Edits to an Antibody Fv Against Hydantoin Racemase

Target, hydantoin racemase from Hyphomicrobiales: MSSLLLVPLLLRQLPPKGKLAVLTFDSKHCGEDLLGLAGRSERERVIIGGIEDGTTWQNEMKRPSIPTTVAEIESDIAGCISQLRAAHPEIAAVLLECTMFPVAAPAIRRMTGLPVYDTATLYRMTFASVAS
Starting Fv (VH and VL), numbered sequentially along each chain: VH: DVQLQESGPSLVKPSQTLSLTCSVTGDSITRDFWSWIRKFPGNRLEYMGYVDPSGNTFYNPSLKSRISITRDTSKNQYYLDLNSVTTEDTATYYCANDEDGYWGQGTLVTVSA VL: DIVLTQSPATLSVTPGNSVSLSCRASQSVEMYLHWYQQKSHESPRLLIKFARLLDSGIPSRFSGSGSGTDFTLSINSVETEDFGMYFCQQSLMDPLTFGGGTKLEIK

In silico complex, binder last:
């Protein structure tokens, strides 16, 4: 939730036609949260990708839950971002909305060459006072 | 796959500058965060600072203006300079990509007259 | 600075038994807490990322739990190669900080 508060800020730092990919566990729930945090013009520049059909989501929803591994998170995210970029080549940055997703940030940076943000990255932006 | 190697002097005199090099193989230093971390006698670890993918740096305020981290992307190396050292700077110095858990072997630097 | 307090400072255990190591943060680090092992004359080895995610190649007898301010590293059925120092590290806020460590030693 707190990372979605950054959407308006991140969009202002992108090229005018650039879009922000937001990666999350549940894309429907994330879309509902974003309605309360960003205006219509901002939301049109946001592409939400979910991994609710992936192994990580299925393991987290089981009772008892099956432990999630770094490799599973990386695999689900890699698939998700590849599909989003194929459909939306104007994606210019990635926001990792889910608590566990920052573990995959290095892999996403290597795969895409794009800036990758999460809650911790935004503390660095605040102290650096630098637009990306 | 990724390997980091520290190099530099093992002995530095007080008031001088400690200069270390980290040589990185198996990945480009332009894509991730690259850090310097030191371990004092008595097993206390201190995160000294890092350089980010854009070349921007963060330095631990405890080191104030004594620290400088730079990089040479053509050599795939990054560097530590620590000015005005005292015996309290005696430590094992590591270069690291701590997000992925890659660390150099460490180099002991003793600051002594 | 976020202070990470590890307890106990030293933990003596007979191989085959299980142990838990504690790390307490002075303020919430959410899930941005990582665990390292360091044996004598070796570099730190990352064990657990983001409180509970096992790093590649780490044995399943290691597990992590907790969030916010209270975190636990558990080792089920300690083996002789597990003895050494264990550190927690937070990555939510600069400066990044480490705990003071727990020494795991043979009883």
């Amino acid at each position: 939730m707190s990372s979605l508060l950054l959407v308006p800020l991140l969009l202002r730092q992108l090229p005018p036609k650039g879009k922000l990919a937001v990666l999350t566990f549940d894309s429907k729930h994330c879309g509902e949260d974003l309605l309360g945090l960003a205006g219509r013009s901002e939301r049109e520049r946001v592409i939400i990708g979910g991994i609710e059909d992936g192994t990580t989501w299925q393991n987290e929803m089981k009772r008892p839950s099956i432990p999630t591994t770094v490799a599973e998170i990386e695999s689900d995210i890699a698939g998700c971002i590849s599909q989003l970029r194929a459909a939306h080549p104007e994606i210019a940055a990635v926001l990792l909305e889910c608590t566990m997703f920052p573990v995959a940030a290095p892999a996403i940076r290597r795969m895409t060459g794009l800036p990758v943000y999460d809650t911790a990255t935004l503390y660095r932006m605040t102290f650096a006072s630098v637009a990306s | 796959d990724v390997q980091l190697q520290e190099s530099g002097p093992s002995l530095v005199k007080p008031s001088q500058t400690l200069s270390l090099t980290c040589s990185v193989t198996g990945d480009s230093i332009t894509r991730d965060f690259w850090s310097w971390i030191r371990k004092f006698p008595g097993n206390r670890l201190e995160y000294m600072g890092y350089v980010d993918p854009s070349g921007n740096t963060f330095y631990n305020p405890s080191l104030k203006s004594r620290i400088s981290i730079t990089r040479d992307t053509s050599k795939n190396q990054y560097y530590l300079d620590l000015n005005s050292v005292t015996t309290e700077d005696t430590a094992t110095y590591y270069c690291a990509n701590d997000e992925d858990g890659y660390w150099g072997q460490g180099t002991l630097v003793t600051v002594s007259a | 600075d976020i202070v990470l307090t590890q307890s106990p400072a030293t933990l003596s255990v007979t191989p085959g038994n299980s142990v838990s190591l504690s790390c307490r943060a002075s303020q919430s680090v959410e899930m941005y807490l990582h665990w390292y092992q360091q044996k004598s004359h070796e570099s730190p080895r990352l064990l657990i990322k983001f409180a509970r995610l096992l790093d590649s190649g780490i044995p399943s007898r290691f597990s992590g739990s907790g969030s916010g301010t209270d975190f636990t590293l558990s080792i089920n059925s300690v083996e002789t190669e597990d003895f050494g120092m264990y550190f927690c590290q937070q990555s939510l806020m600069d400066p990044l900080t480490f705990g003071g460590g727990t020494k795991l030693e043979i009883k």

Every structure and binding effect below is computed, not measured; the effects are plausible, but they remain predictions.

1. What happens when VH Glu99Asp, in CDR-H3, is paired with VL Ser91Gly, in CDR-L3? Result: computed binding goes down sharply, and the baseline stays. In the baseline, VH Glu99 packs against target Pro106 and forms a salt bridge with Arg109, while VL Ser91 only grazes Ala120 and Arg124. The edited pair has no dependable modelled placement. Asp keeps the negative charge but is shorter, so it may reach these residues less well; the two edits are not separated.

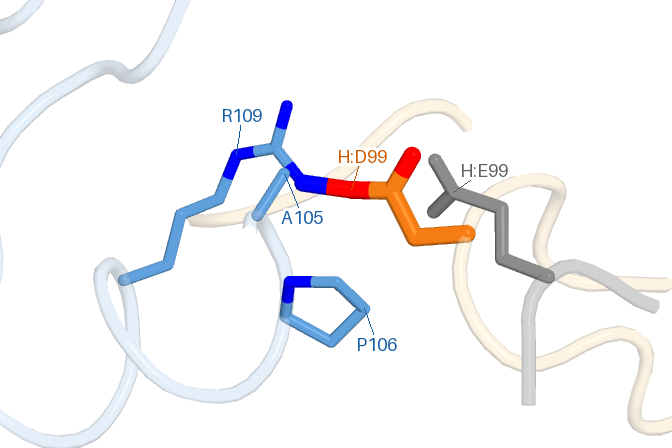
Close-up of VH Glu99Asp, with the old side chain gray, the new one orange and target residues Ala105, Pro106 and Arg109 blue. Each close-up shows one of several predicted models, with close polar atoms joined by dashes; the description keeps to bonds found in a majority of the models.

2. How does the baseline respond to VH Arg31Tyr and VH Phe33Trp, both in CDR-H1? Result: the pair is predicted to bind more weakly, so neither edit is kept. The contacts do not explain this. Arg31 packs on target Arg110, and Tyr31 covers both Arg109 and Arg110. Trp33 stays against Arg109, as Phe33 did, and the backbone of VL Ser91 even gains a hydrogen bond to Arg124.

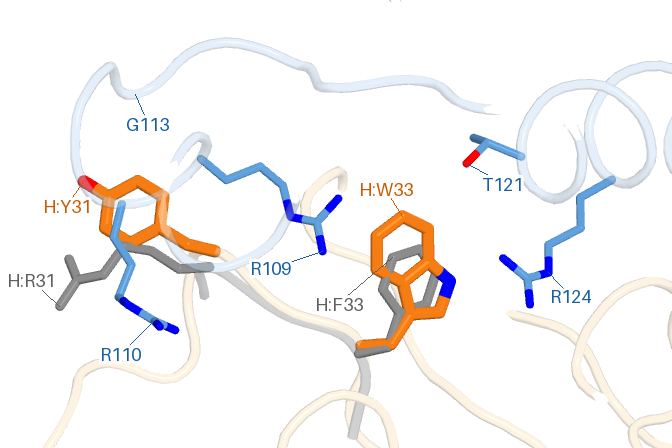
Close-up of VH Arg31Tyr and Phe33Trp beside target residues Arg109, Arg110, Gly113, Thr121 and Arg124.

3. Can VL Tyr32Lys, in CDR-L1, work alongside VL Asp94Ser, in CDR-L3? Result: there is a large predicted loss, and the baseline is unchanged. Tyr32 packs on target Pro102, Asp118 and Ala120 and hydrogen-bonds to Asp118; Asp94 merely brushes Arg124. With the edits, the interface is no longer modelled reliably. Lys could offer Asp118 an opposite charge, but it has no aromatic ring, which may be the greater loss.

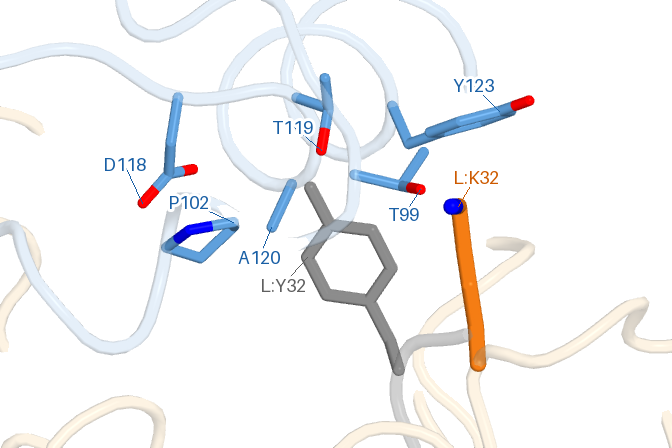
Close-up of VL Tyr32Lys with target residues Thr99, Pro102, Asp118, Thr119, Ala120 and Tyr123.

4. What do VH Arg31Ser, in CDR-H1, and VL Leu92Met, in CDR-L3, do together? Result: predicted binding is weaker, and the baseline holds. Ser31 still packs on target Arg110, as Arg31 did. Leu92 packs on Ala120 and Tyr123, whereas Met92 makes only faint contact with Ala120 and Arg124. That lost packing may outweigh a new hydrogen bond from the VL Ser91 backbone to Arg124, though the edits were tried only as a pair.

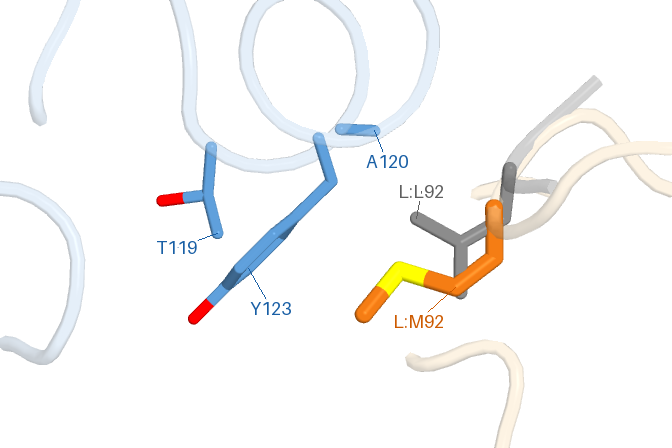
Close-up of VL Leu92Met with target residues Thr119, Ala120 and Tyr123.

5. What follows from VH Tyr50His, in CDR-H2, with VH Glu99Leu, in CDR-H3? Result: the pair is predicted to be neutral, and the baseline is retained. The binder shifts on the target. His50 loses Tyr50's hydrogen bond to Arg124, and Leu99 gives up Pro106 and the Arg109 salt bridge to pack on Arg109 and Thr121. VH Arg31 and Asp32 also lose their contacts with Arg110 and Arg109, while Phe33 moves from Arg109 to Thr121 and Met125 and VH Tyr47 hydrogen-bonds to Arg124. Gains and losses may roughly cancel.

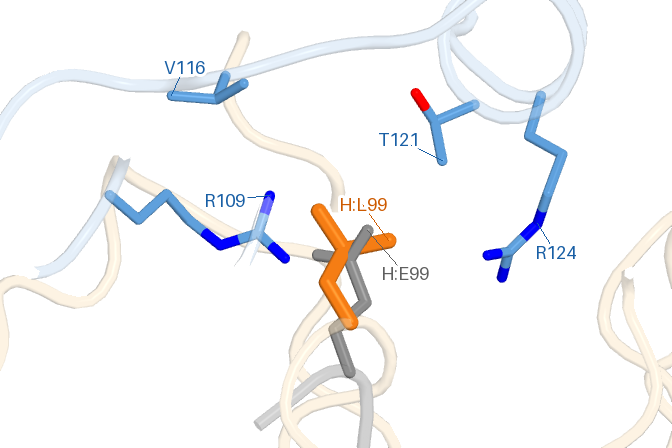
Close-up of VH Glu99Leu, the old binder laid onto the new pose, with target residues Arg109, Val116, Thr121 and Arg124.

6. How are VL Phe50Leu, in CDR-L2, and VL Leu92Lys, in CDR-L3, tolerated? Result: computed binding falls steeply, leaving the baseline in place. Phe50 packs on target Pro102 and Val103, and Leu92 on Ala120 and Tyr123. Neither replacement can be placed with confidence. One likely problem is Lys92, which brings a charge to a contact made by an uncharged, greasy side chain.

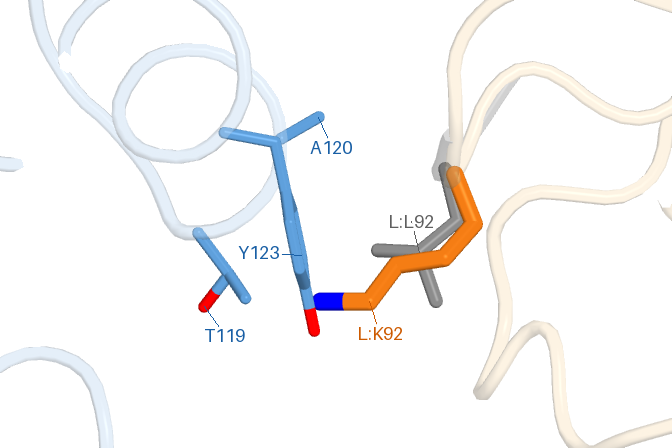
Close-up of VL Leu92Lys, the variant laid onto the earlier design's pose, with target residues Thr119, Ala120 and Tyr123.

7. What is the effect of VL Tyr32Asp, in CDR-L1, with VL Leu53Phe, in CDR-L2? Result: the combination is predicted to be strongly deleterious, and the baseline stands. Tyr32 bonds to target Asp118 and packs around it; Leu53 sits against Thr68, Ile73, Met100 and Val103. The model gives no trustworthy replacement contacts. Asp32 would set a negative charge near Asp118, a plausible source of repulsion, but the role of Phe53 cannot be judged here.

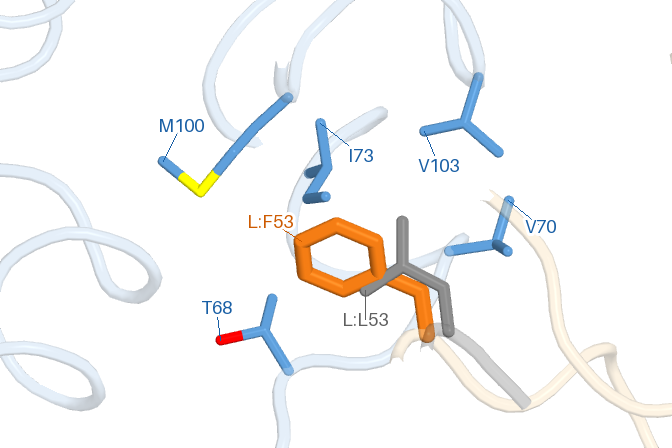
Close-up of VL Leu53Phe with target residues Thr68, Val70, Ile73, Met100 and Val103.

8. Where do VH Arg31Ile, in CDR-H1, and VH Thr57Ile, in CDR-H2, lead? Result: predicted binding is stronger, and both edits enter the baseline. Ile31 packs on target Arg109 and Arg110, where Arg31 met only Arg110. Residue 57 has no steady contact before or after. VL Met31 now packs on Met100, and the VL Ser91 backbone hydrogen-bonds to Arg124. Removing Arg31's charge is not a sufficient explanation, since Tyr31 and Ser31 did so in losing pairs; the contacts leave the cause open.

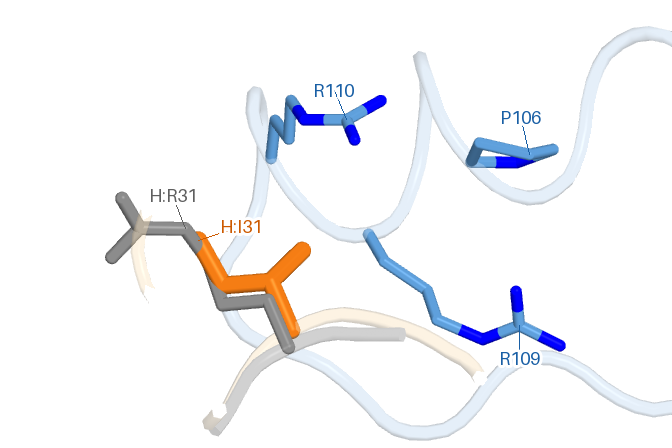
Close-up of VH Arg31Ile with target residues Pro106, Arg109 and Arg110.

9. What if the new baseline takes VH Ile31Ser, in CDR-H1, with VL Glu30Ser and Met31Glu, in CDR-L1, and VL Leu53Glu, in CDR-L2? Result: a large predicted loss follows, and none of the four is carried forward. Leu53 packs on target Val70, Ile73, Met100 and Val103, and VL Met31 on Thr99 and Met100. No secure pose remains. Burying Glu53's charge among those hydrophobic residues is probably costly, though four edits share the result.

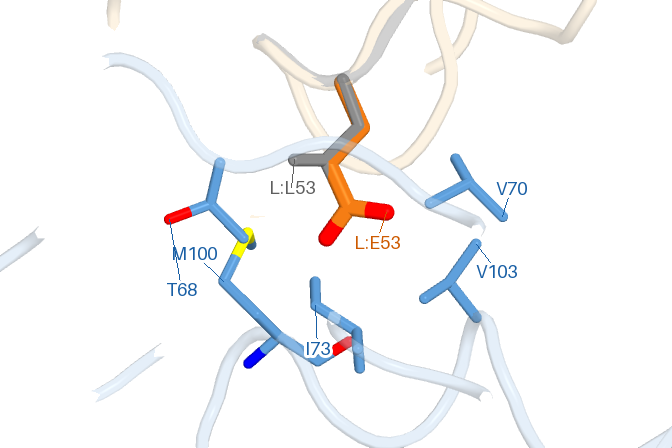
Close-up of VL Leu53Glu, the variant laid onto the earlier design's pose, with target residues Thr68, Val70, Ile73, Met100 and Val103.

10. Does the same set, VH Ile31Ser, VL Met31Glu and VL Leu53Glu, fare differently when VL Glu30 becomes Leu (Glu30Leu) instead of Ser? Result: no, it is again predicted to bind far more weakly than the baseline, which remains. Glu30 only skims target Met1, Thr119 and Tyr123, so neither replacement there offsets the rest. The charged Glu53 facing a greasy patch is still a reasonable suspect, but not an isolated one.

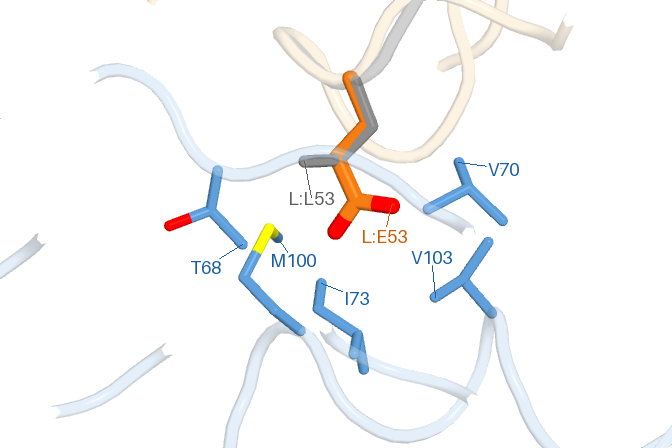
Close-up of VL Leu53Glu, the variant laid onto the earlier design's pose, near target residues Thr68, Val70, Ile73, Met100 and Val103.

11. How does the baseline take VH Ile31Trp and Phe33Leu, in CDR-H1, with VL Tyr32Arg, in CDR-L1, and VL Leu53Ile, in CDR-L2? Result: computed binding goes down by a wide margin, and the baseline survives. VL Tyr32 here packs on target Pro102, Asp118, Thr119 and Ala120, with hydrogen bonds to Asp118 and the Thr119 backbone. The edited interface is not resolved. As with Lys32, Arg32 lacks the aromatic ring, a possible reason among four changes.

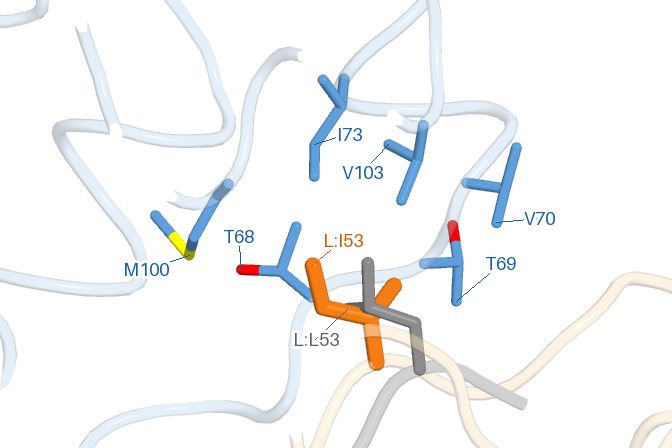
Close-up of VL Leu53Ile with target residues Thr68, Thr69, Val70, Ile73, Met100 and Val103.

12. What comes of VH Asp27Asn, in CDR-H1, and VL Tyr32Ile, in CDR-L1? Result: the pair is predicted to be highly deleterious, so the baseline is kept. Asp27 forms a salt bridge with target Arg110, which uncharged Asn cannot. Ile32 is hydrophobic but cannot replace Tyr32's side-chain hydrogen bonds to Asp118 and the Thr119 backbone. Losing these polar links may explain the drop, in proportions unknown.

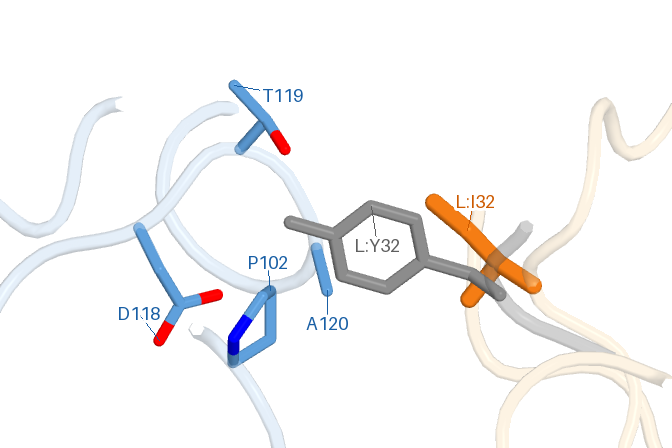
Close-up of VL Tyr32Ile with target residues Pro102, Asp118, Thr119 and Ala120.

13. What do VH Tyr50Gln, in CDR-H2, and VH Glu99Tyr, in CDR-H3, bring? Result: there is a predicted gain, and the pair joins the baseline. Gln50 hydrogen-bonds to target Arg124, which Tyr50 only grazed. Tyr99 gives up Glu99's salt bridge with Arg109 but packs on Pro102, Ala105, Pro106 and Asp118 and hydrogen-bonds to Asp118. VH Asp32 loses its salt bridges to Arg109 and Arg110, while VH Ile31, Phe33 and Phe58 gain packing on Pro106, Thr121 and Arg124. Tyr99's mix of aromatic surface and polarity plausibly suits this spot.

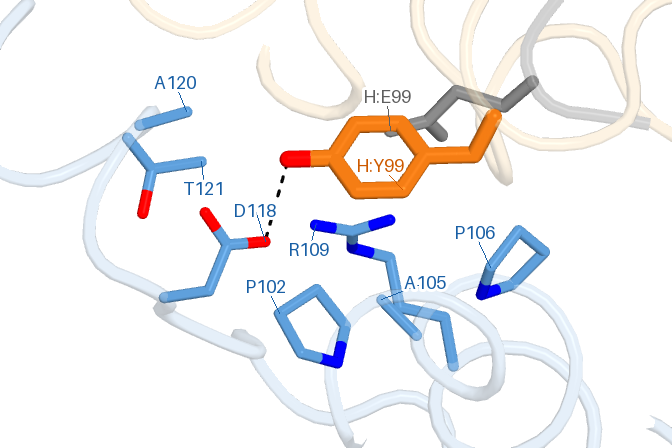
Close-up of VH Glu99Tyr with target residues Pro102, Ala105, Pro106, Arg109, Asp118, Ala120 and Thr121.

14. Can the baseline absorb VH Phe33Leu, in CDR-H1, VH Tyr99Lys, in CDR-H3, and VL Glu30Arg and Tyr32Arg, in CDR-L1? Result: predicted binding is much weaker, and the baseline does not change. Phe33 packs on target Thr121, and VH Tyr99 and VL Tyr32 both pack on Pro102 and bond to Asp118. None of this is dependably rebuilt. Replacing two aromatic rings with flexible charged chains is a likely cost.

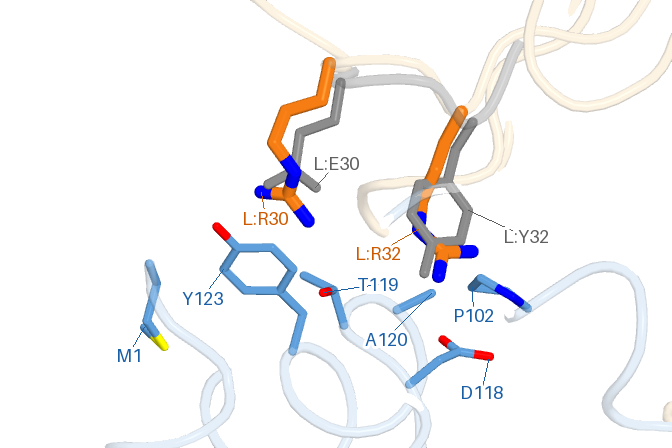
Close-up of VL Tyr32Arg and Glu30Arg, the variant laid onto the earlier design's pose, with target residues Met1, Pro102, Asp118, Thr119, Ala120 and Tyr123.

15. What happens with four VL edits, Met31Tyr in CDR-L1, Arg52Asp in CDR-L2, and Leu92Tyr and Leu96Tyr in CDR-L3? Result: computed binding drops heavily, and the baseline persists. Only Leu92 is firmly engaged beforehand, on target Thr119, Ala120 and Tyr123; the others lightly touch Thr99, Met100 and Arg124. The new contacts cannot be read. Larger, more polar Tyr92 may fit poorly, but nothing isolates it.

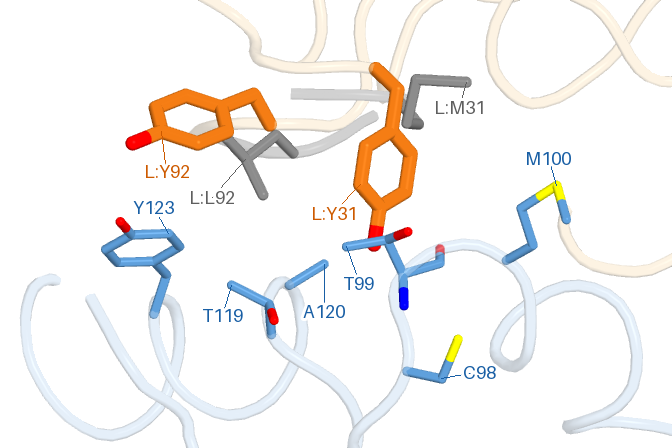
Close-up of VL Leu92Tyr and Met31Tyr, the variant laid onto the earlier design's pose, with target residues Cys98, Thr99, Met100, Thr119, Ala120 and Tyr123.

16. How do VH Tyr99Trp, in CDR-H3, and VL Leu92Tyr, in CDR-L3, perform as a pair? Result: they are predicted to bind far more weakly, and the baseline is untouched. The pose shifts. Trp99 stays on target Pro102 and Pro106 but loses Ala105 and Asp118, including the hydrogen bond. VL Tyr92 has no lasting contact, VH Asp100 leaves Pro106, and VL Tyr32 loses Thr119. Trp's greater bulk may disturb the fit, though Tyr92 could contribute equally.

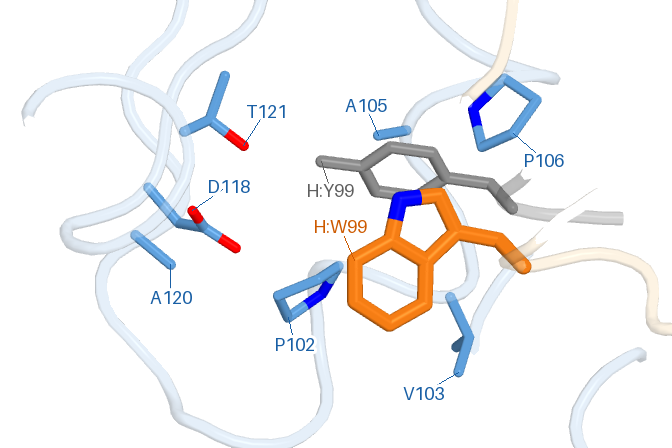
Close-up of VH Tyr99Trp with target residues Pro102, Val103, Ala105, Pro106, Asp118, Ala120 and Thr121.

17. What do VH Asn56Leu, in CDR-H2, VH Asp98Glu, in CDR-H3, VL Leu53Phe, in CDR-L2, and VL Asp94Leu, in CDR-L3, do jointly? Result: computed binding goes up, and all four are adopted. Leu56 packs on target Ala131, Glu98 forms a salt bridge with Arg124, and Leu94 packs on Arg124 and Phe127. Phe53 keeps Val70 and Ile73 but loses Val103, and VH Gln50 loses its bond to Arg124. VH Gly55 and Ile57 gain backbone hydrogen bonds with Ser132 and Val130, and Ile57 packs on Val130. Added hydrophobic contact may help, but credit is shared.

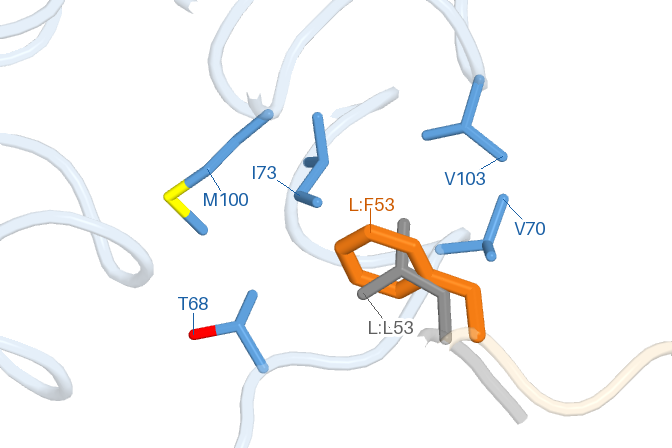
Close-up of VL Leu53Phe with target residues Thr68, Val70, Ile73, Met100 and Val103.

The design from round 17 is the overall best, predicted to bind far more tightly than the start.

Final Fv (VH and VL): VH: DVQLQESGPSLVKPSQTLSLTCSVTGDSITIDFWSWIRKFPGNRLEYMGQVDPSGLIFYNPSLKSRISITRDTSKNQYYLDLNSVTTEDTATYYCANEYDGYWGQGTLVTVSA VL: DIVLTQSPATLSVTPGNSVSLSCRASQSVEMYLHWYQQKSHESPRLLIKFARFLDSGIPSRFSGSGSGTDFTLSINSVETEDFGMYFCQQSLMLPLTFGGGTKLEIK

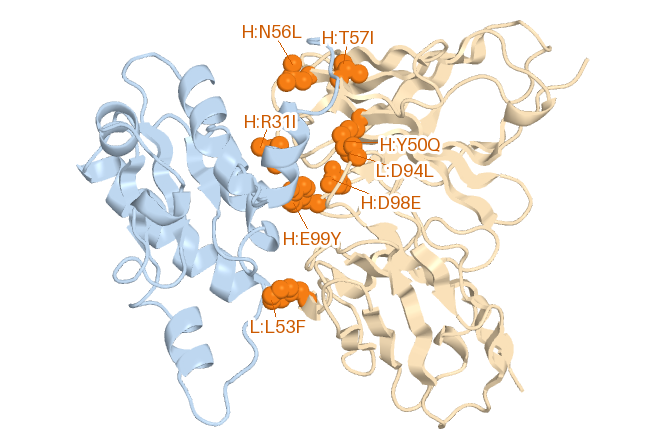
The whole final complex, with the target pale blue, the binder pale orange and the side chains that differ from the start shown as orange spheres.

What does this target want from a binder? The predictions favor aromatic residues that can also hydrogen-bond around target Pro102 and Asp118. VL Tyr32 is the clearest case: Lys, Asp, Arg and Ile all appear only in heavily losing sets, though never alone. At VH 99, Tyr came with a gain, Leu with no change, and Asp, Lys and Trp with large losses, always alongside other edits.

Near target Val70 and Ile73, VL 53 should be hydrophobic. Leu and Phe both occur in improved designs, while Glu appears only in failures; Phe also failed beside Asp32, so context matters. VL Leu92 is best left alone, since Met, Lys and Tyr all came with losses. VL Phe50 looks worth keeping, on thinner evidence.

Target Arg109, Arg110 and Arg124 offer charge partners. In the final model, VH Asp27 and Asp100 pair with Arg110, and VH Glu98 with Arg124. VH 31 favors Ile over the alternatives tried, for reasons the contacts do not settle. Along target residues 127 to 132, hydrophobic side chains at VH 56 and 57 and VL 94 accompany the final gain.

The main things to avoid are charges placed against hydrophobic patches and the loss of the tyrosines near Asp118.